The target is phosphoribosylanthranilate isomerase from Bradyrhizobium.

Target sequence: MAPARFSALFLTARVAFIIEWARALKPAIIHLGAAPELLAPDQVATVKAALPDSLIMRSVPVYGEESIDIARTYEGIANYLLLDSHRPSDKQIGALGVPHDWSISRRIVEAVGTSVILAGGLGPDNVAQAIGVVRPAGVDSKTKTDREGSHAKDLERVRRFYEAARKAIAAT

Starting minibinder sequence: MKEKIEKLIEEEAKEKKEFLKNFISYFKNTKIGKRIIKLIKKEKSSEELKKALDLLWNIFRGIIIILDKPDEVYI

Predicted starting complex, target first:
Amino acid sequence: MAPARFSALFLTARVAFIIEWARALKPAIIHLGAAPELLAPDQVATVKAALPDSLIMRSVPVYGEESIDIARTYEGIANYLLLDSHRPSDKQIGALGVPHDWSISRRIVEAVGTSVILAGGLGPDNVAQAIGVVRPAGVDSKTKTDREGSHAKDLERVRRFYEAARKAIAAT
Amino acid sequence: MKEKIEKLIEEEAKEKKEFLKNFISYFKNTKIGKRIIKLIKKEKSSEELKKALDLLWNIFRGIIIILDKPDEVYI
């Protein structure tokens, strides 16, 4: 039986909760979405050490020059940086589901050695452009691959998203 | 604790509620589901139980494509 390939998104900054639940779920990726001021790099390193069989994906808020400095603090800790939008008042990253300033994300890709996953409002109609600008290691889609007015996945939109991303790679 | 969990699920929006009920029903007899149920039974506060339900709700909600490894996709 093939092993499950899933990510588990933790929006809490409670390290004990994250470790306990990640050990039960055994995700391929532990995705840490709490705001940087609530979940610091040394706390992320603690999660990594407790779960050595899972990859760490750390959300980084993209809102300006500070985002580049934040990304650098995870060098040697995170396996992936997921770049997403951030509202200053939010306690979690990525809740908006809209694109961010891709020029900042490109600068993060150039500044860090950590593999970057680009997120934030990506879907079939914009992922190729996003890949061309940012040149990320991967891409993420949530709302733009859902059915209209639902949180259920639209398999045709998922297929189109995958195909657009693959075509964009072939062109680079 | 089952009754408490069921009440929390009933307070959710229709789509999330349907997902959580189906998840519990489908996974209760699996190895991973049994571990999840044990953890849920250990939680004593409604706040921590809600974090657990939100965690489960967010599983399988996205798609991640690793561009230089075309067979490597995460959900």

Every structure and outcome described here is a model's prediction, not an experimental measurement.

Round 1. Does mutating the binder's Glu72 to Pro predict a stronger binder, a weaker binder or no change?

Result: A weaker predicted binder. Glu72, in the second strand, brushes the target's Arg5 and Tyr80, whereas proline makes no lasting contact. Proline lacks a backbone NH and may distort the strand. The starting design remains the current lead.

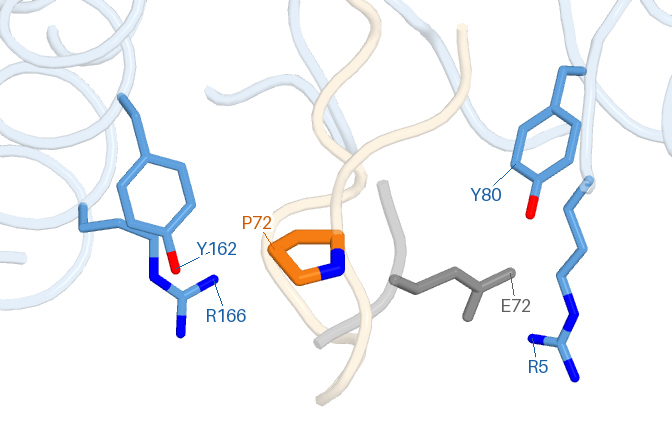
Glu72 to Pro, with the old side chain in gray, the new one in orange and target residues Arg5, Tyr80, Tyr162 and Arg166 in blue. Only one of the repeated predictions is pictured each time, with dashes for its possible hydrogen bonds; the description keeps to bonds found in a majority of the models.

Round 2. With Lys51 to Arg and Ile66 to Glu, does the binder gain or lose predicted affinity?

Result: It loses predicted affinity. In the fourth helix, Arg51 still touches the target's Thr12 and Phe17 and keeps a positive charge beside its Arg14. In the first strand, Glu66 adds a hydrogen bond to target Tyr80 but puts a charge where a hydrophobic side chain lay. Either mutation could be responsible, and neither is kept.

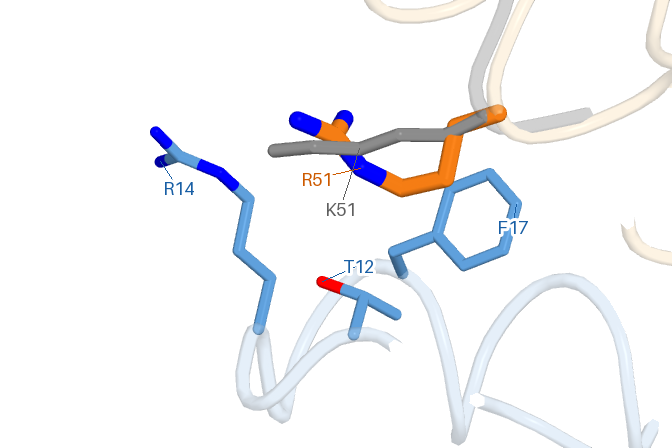
Lys51 to Arg beside target Thr12, Arg14 and Phe17.

Round 3. Were the binder to carry Leu39 to His, how would it fare against the current lead?

Result: Likely worse. Leu39, in the third helix, rests against the target's Glu20, Trp21 and Ala24. Histidine keeps these neighbors and adds a hydrogen bond to Glu20, which suggests that leucine's nonpolar fit is worth more than a polar bond here.

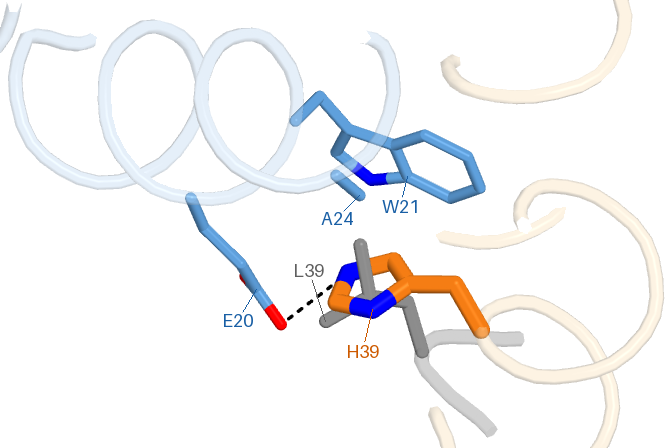
Leu39 to His with target Glu20, Trp21 and Ala24.

Round 4. In brief, what is the expected effect of Glu43 to Leu on binding?

Result: Essentially no effect is expected. This loop mutation removes a negative charge near target Glu20 and makes glancing contact with Trp21. Contacts lost by the binder's Glu15 and Ala52 may offset any relief from repulsion. Glu43 stays.

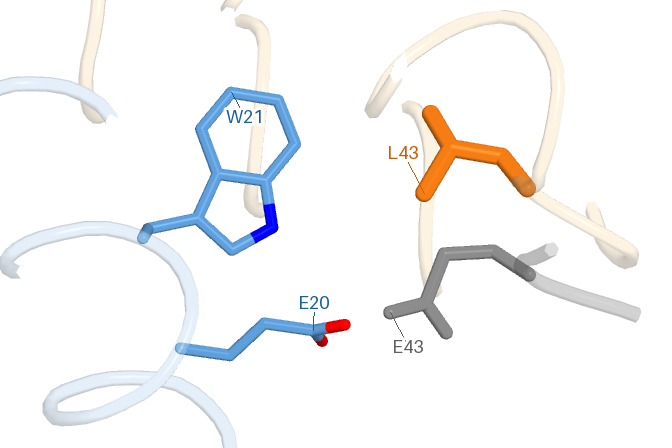
Glu43 to Leu near target Glu20 and Trp21.

Round 5. Suppose Phe19 to Tyr and Val73 to Ile are introduced together. What happens to binding?

Result: Predicted binding increases. Phe19, in the second helix, has no stable target contact, but tyrosine reaches the target's His151. In the second strand, Val73 only grazes target Arg5 and Tyr162, while the larger isoleucine settles against Tyr162. Either new contact could explain the gain, and both mutations join the current lead.

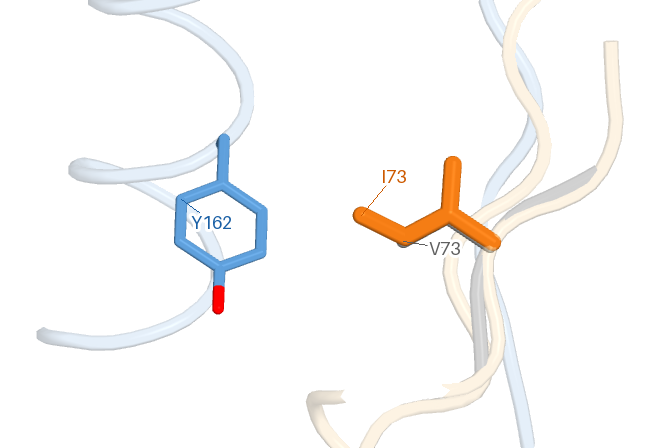
Val73 to Ile next to target Tyr162.

Round 6. Which prediction fits Lys51 to Asp: stronger binder, weaker binder or no change?

Result: A stronger predicted binder. Lys51 holds a positive charge close to the target's Arg14. Aspartate forms a salt bridge with it instead, hydrogen bonds to target Thr12 and stays against Phe17. Turning repulsion into attraction probably explains the gain, though the binder's Ile36 and Ile40 also pick up contact with target Trp21. Asp51 is carried forward.

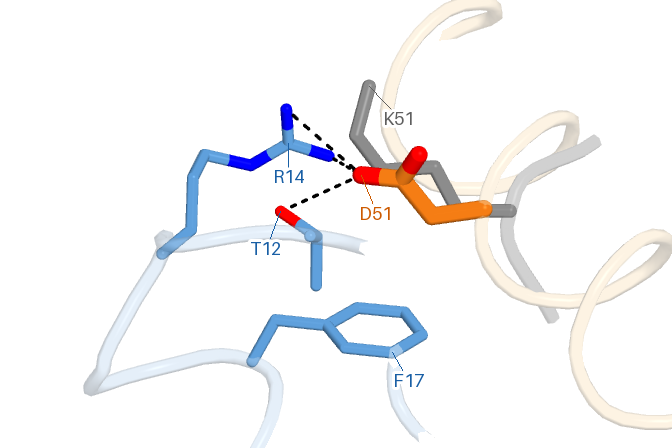
Lys51 to Asp with target Thr12, Arg14 and Phe17.

Round 7. Compared with the current lead, does the Leu39 to Lys variant gain or lose affinity?

Result: It loses a great deal of predicted affinity. Lysine keeps leucine's neighbors and forms a salt bridge with target Glu20, but the binder's Lys44 loses its own bridge to that residue. As with histidine, a polar group seems a poor trade for leucine beside the target's Trp21 and Ala24.

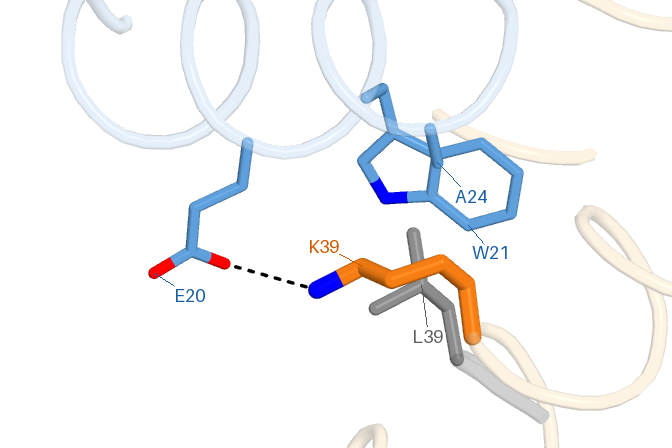
Leu39 to Lys beside target Glu20, Trp21 and Ala24.

Round 8. How would a binder carrying Asp68 to Glu compare with the current lead?

Result: Likely worse. Both acidic side chains only skim the target's Ala137 from this loop position, so the contacts do not explain the decline.

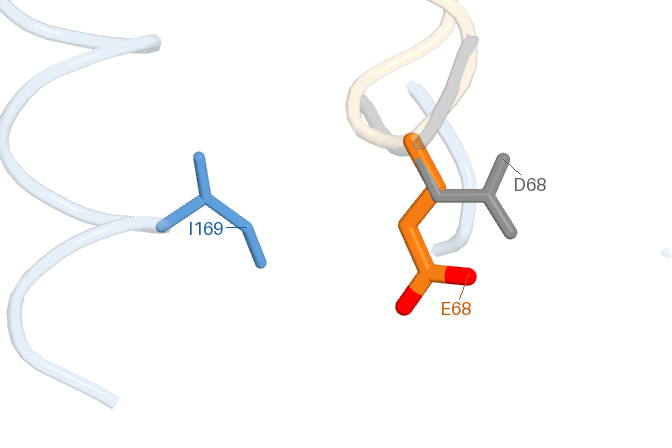
Asp68 to Glu, shown with target Ile169.

Round 9. What is Ile64 to Met expected to do to binding?

Result: It is expected to diminish binding sharply. From the first strand, both residues lie against the target's Met57, Ile117 and Asp140. Beta-branched isoleucine may brace the strand better than flexible methionine. Elsewhere, the binder's Tyr19 loses contact with target His151, and its Glu48 and Trp57 lose hydrogen bonds.

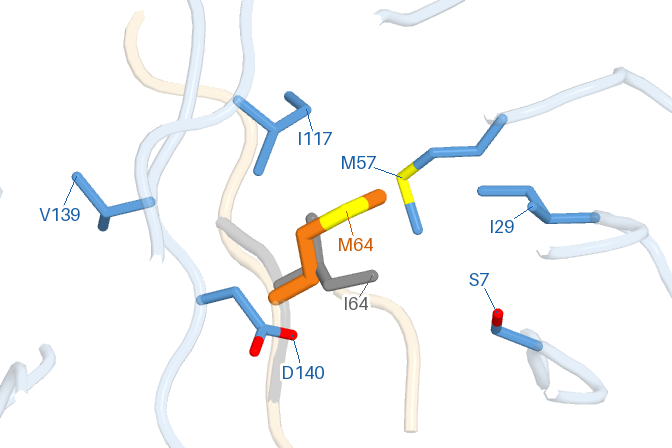
Ile64 to Met among target residues including Met57, Ile117 and Asp140.

Round 10. If the binder takes on Glu43 to Gln, what happens to binding?

Result: Predicted binding decreases. In the current lead, Glu43 has no persistent target contact, and glutamine only brushes target Phe17 and Trp21. The neighboring binder residue Lys44 loses its salt bridge to target Glu20. Since leucine is tolerated here in the starting design, the cost may come from a shifted loop more than from losing the charge.

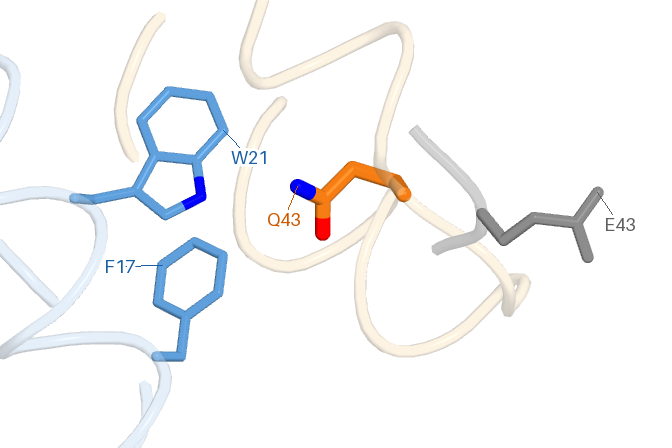
Glu43 to Gln near target Phe17 and Trp21, with the old binder overlaid on the new pose.

Round 11. Should Ile40 to Leu be classed as stronger, weaker or unchanged in predicted binding?

Result: Predicted to be weaker. Either side chain meets target Trp21 from the third helix. With leucine, despite some gains elsewhere, the binder's Leu39 loses contact with target Ala24, and its Ile59 with target Leu25. The different branching may alter how the helix sits.

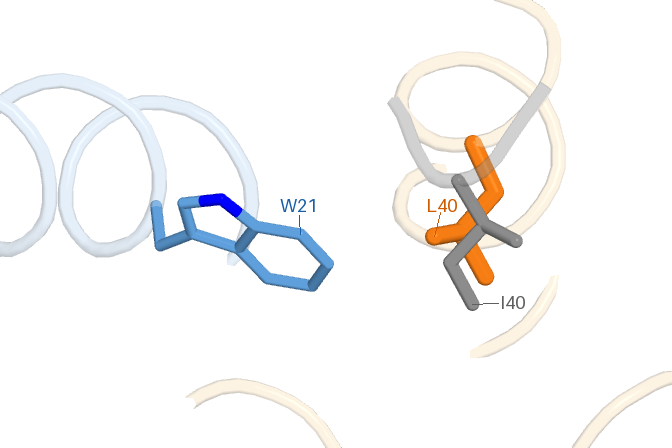
Ile40 to Leu beside target Trp21.

Round 12. Is affinity gained or lost with Glu48 to Asp?

Result: Modelled affinity falls. Glu48, in the fourth helix, touches the target's Phe17 and hydrogen bonds to its Trp21. The shorter aspartate keeps the Phe17 contact and gains a salt bridge to target Arg14, but gives up the bond to Trp21. Glutamate's reach appears to matter more than the new charge pair.

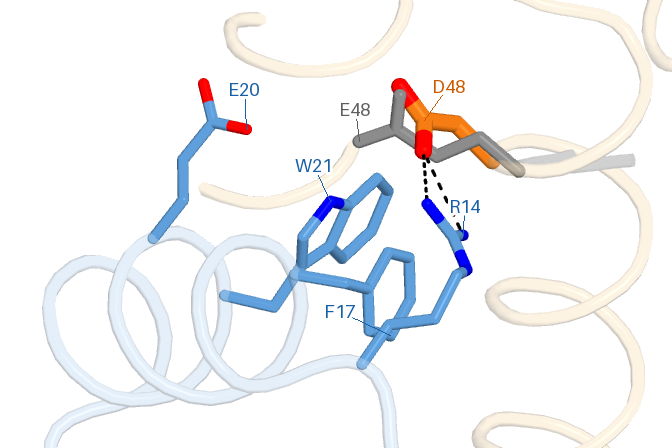
Glu48 to Asp with target Arg14, Phe17, Glu20 and Trp21.

Round 13. Were the mutation Arg61 to Lys, how would the binder fare relative to the current lead?

Result: Likely far worse. From its loop, Arg61 forms a salt bridge with target Asp146 and lies against His151, hydrogen bonding to both its backbone and its side chain. Lysine retains only a backbone hydrogen bond to target Lys153. Charge alone seems unable to replace arginine's flat guanidinium group and its multiple hydrogen bond donors.

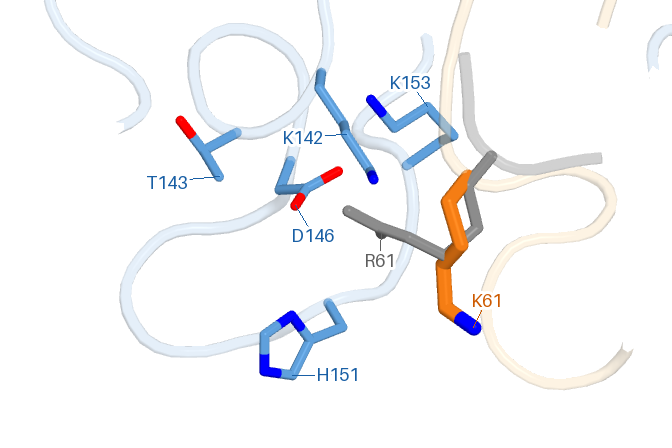
Arg61 to Lys among target residues including Asp146, His151 and Lys153.

Round 14. What effect on binding is expected from Leu67 to Ala?

Result: Binding is expected to drop greatly. Leu67, just past the first strand, nestles among the target's Ile131, Pro136, Ala137, Gly138 and Ile169. Alanine keeps only the backbone hydrogen bond with Ala137 and contact with Ile169, probably leaving this hydrophobic pocket underfilled.

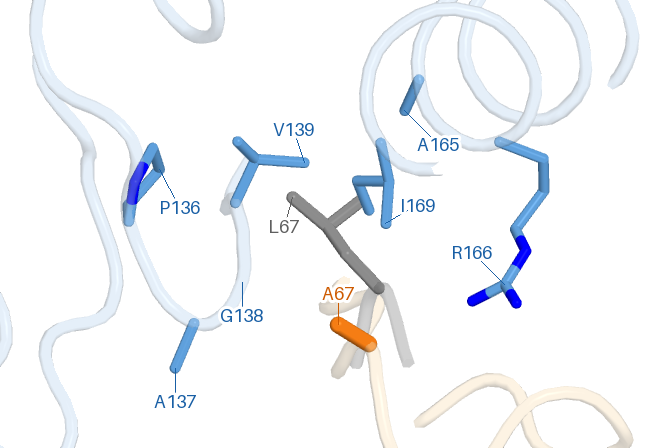
Leu67 to Ala with target residues including Pro136, Ala137, Gly138 and Ile169.

Round 15. Suppose Glu43 to Gln is combined with Pro70 to Leu. What happens to binding?

Result: Predicted binding decreases steeply. Gln43 again makes only faint contacts, and the binder's Lys44 again loses its bridge to target Glu20. Leu70 keeps proline's contact with target Arg166 and adds packing and a backbone hydrogen bond to Tyr162. Because Gln43 alone costs less, removing proline may add harm by loosening the loop between the strands, though Leu70 is never tested alone.

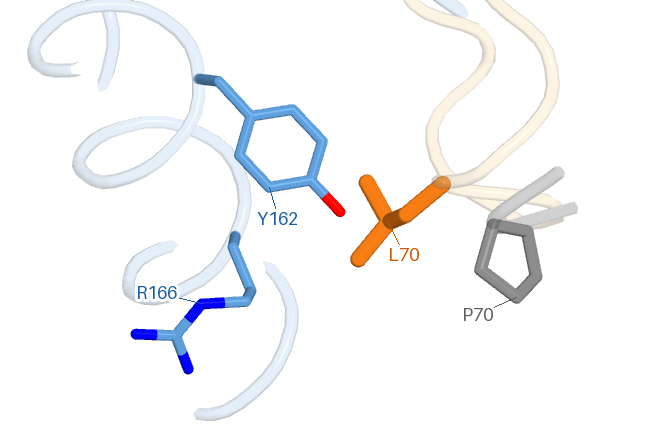
Pro70 to Leu beside target Tyr162 and Arg166.

The best design overall is the lead from round 6, which carries Phe19 to Tyr, Lys51 to Asp and Val73 to Ile. It is predicted to be far better than the starting design, and its interface is modelled with confidence.

Final sequence: MKEKIEKLIEEEAKEKKEYLKNFISYFKNTKIGKRIIKLIKKEKSSEELKDALDLLWNIFRGIIIILDKPDEIYI

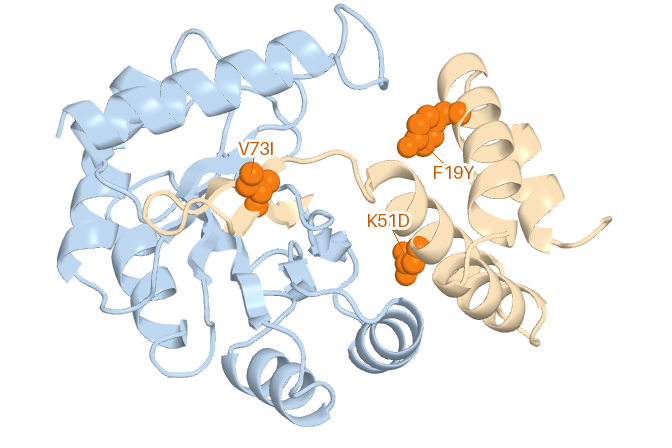
The final complex, with the target in pale blue, the binder in pale orange and side chains that differ from the start as orange spheres.

Against this target, the predictions favor a binder whose strands pair with the target's backbone and present well-fitted hydrophobic side chains. Isoleucine suits binder position 64, against target Met57 and Ile117, and leucine suits 67, in the pocket by target Ile131 and Ile169. On the helical side, the binder's Leu39 and Ile40 are preferred for covering target Trp21. Tyr19 and Ile73 are favored as a pair, meeting target His151 and Tyr162.

At the binder's polar positions, the predictions favor aspartate at 51 to complement target Arg14, glutamate at 48 to reach target Trp21, and arginine at 61 to engage target Asp146 and His151. They disfavor polar residues at 39, a positive charge at 51, a small side chain at 67 and proline at 72. Conservative swaps also call for caution, since those at 40, 48, 61, 64 and 68 all lower predicted binding, and a new hydrogen bond or salt bridge may not repay the contacts it displaces.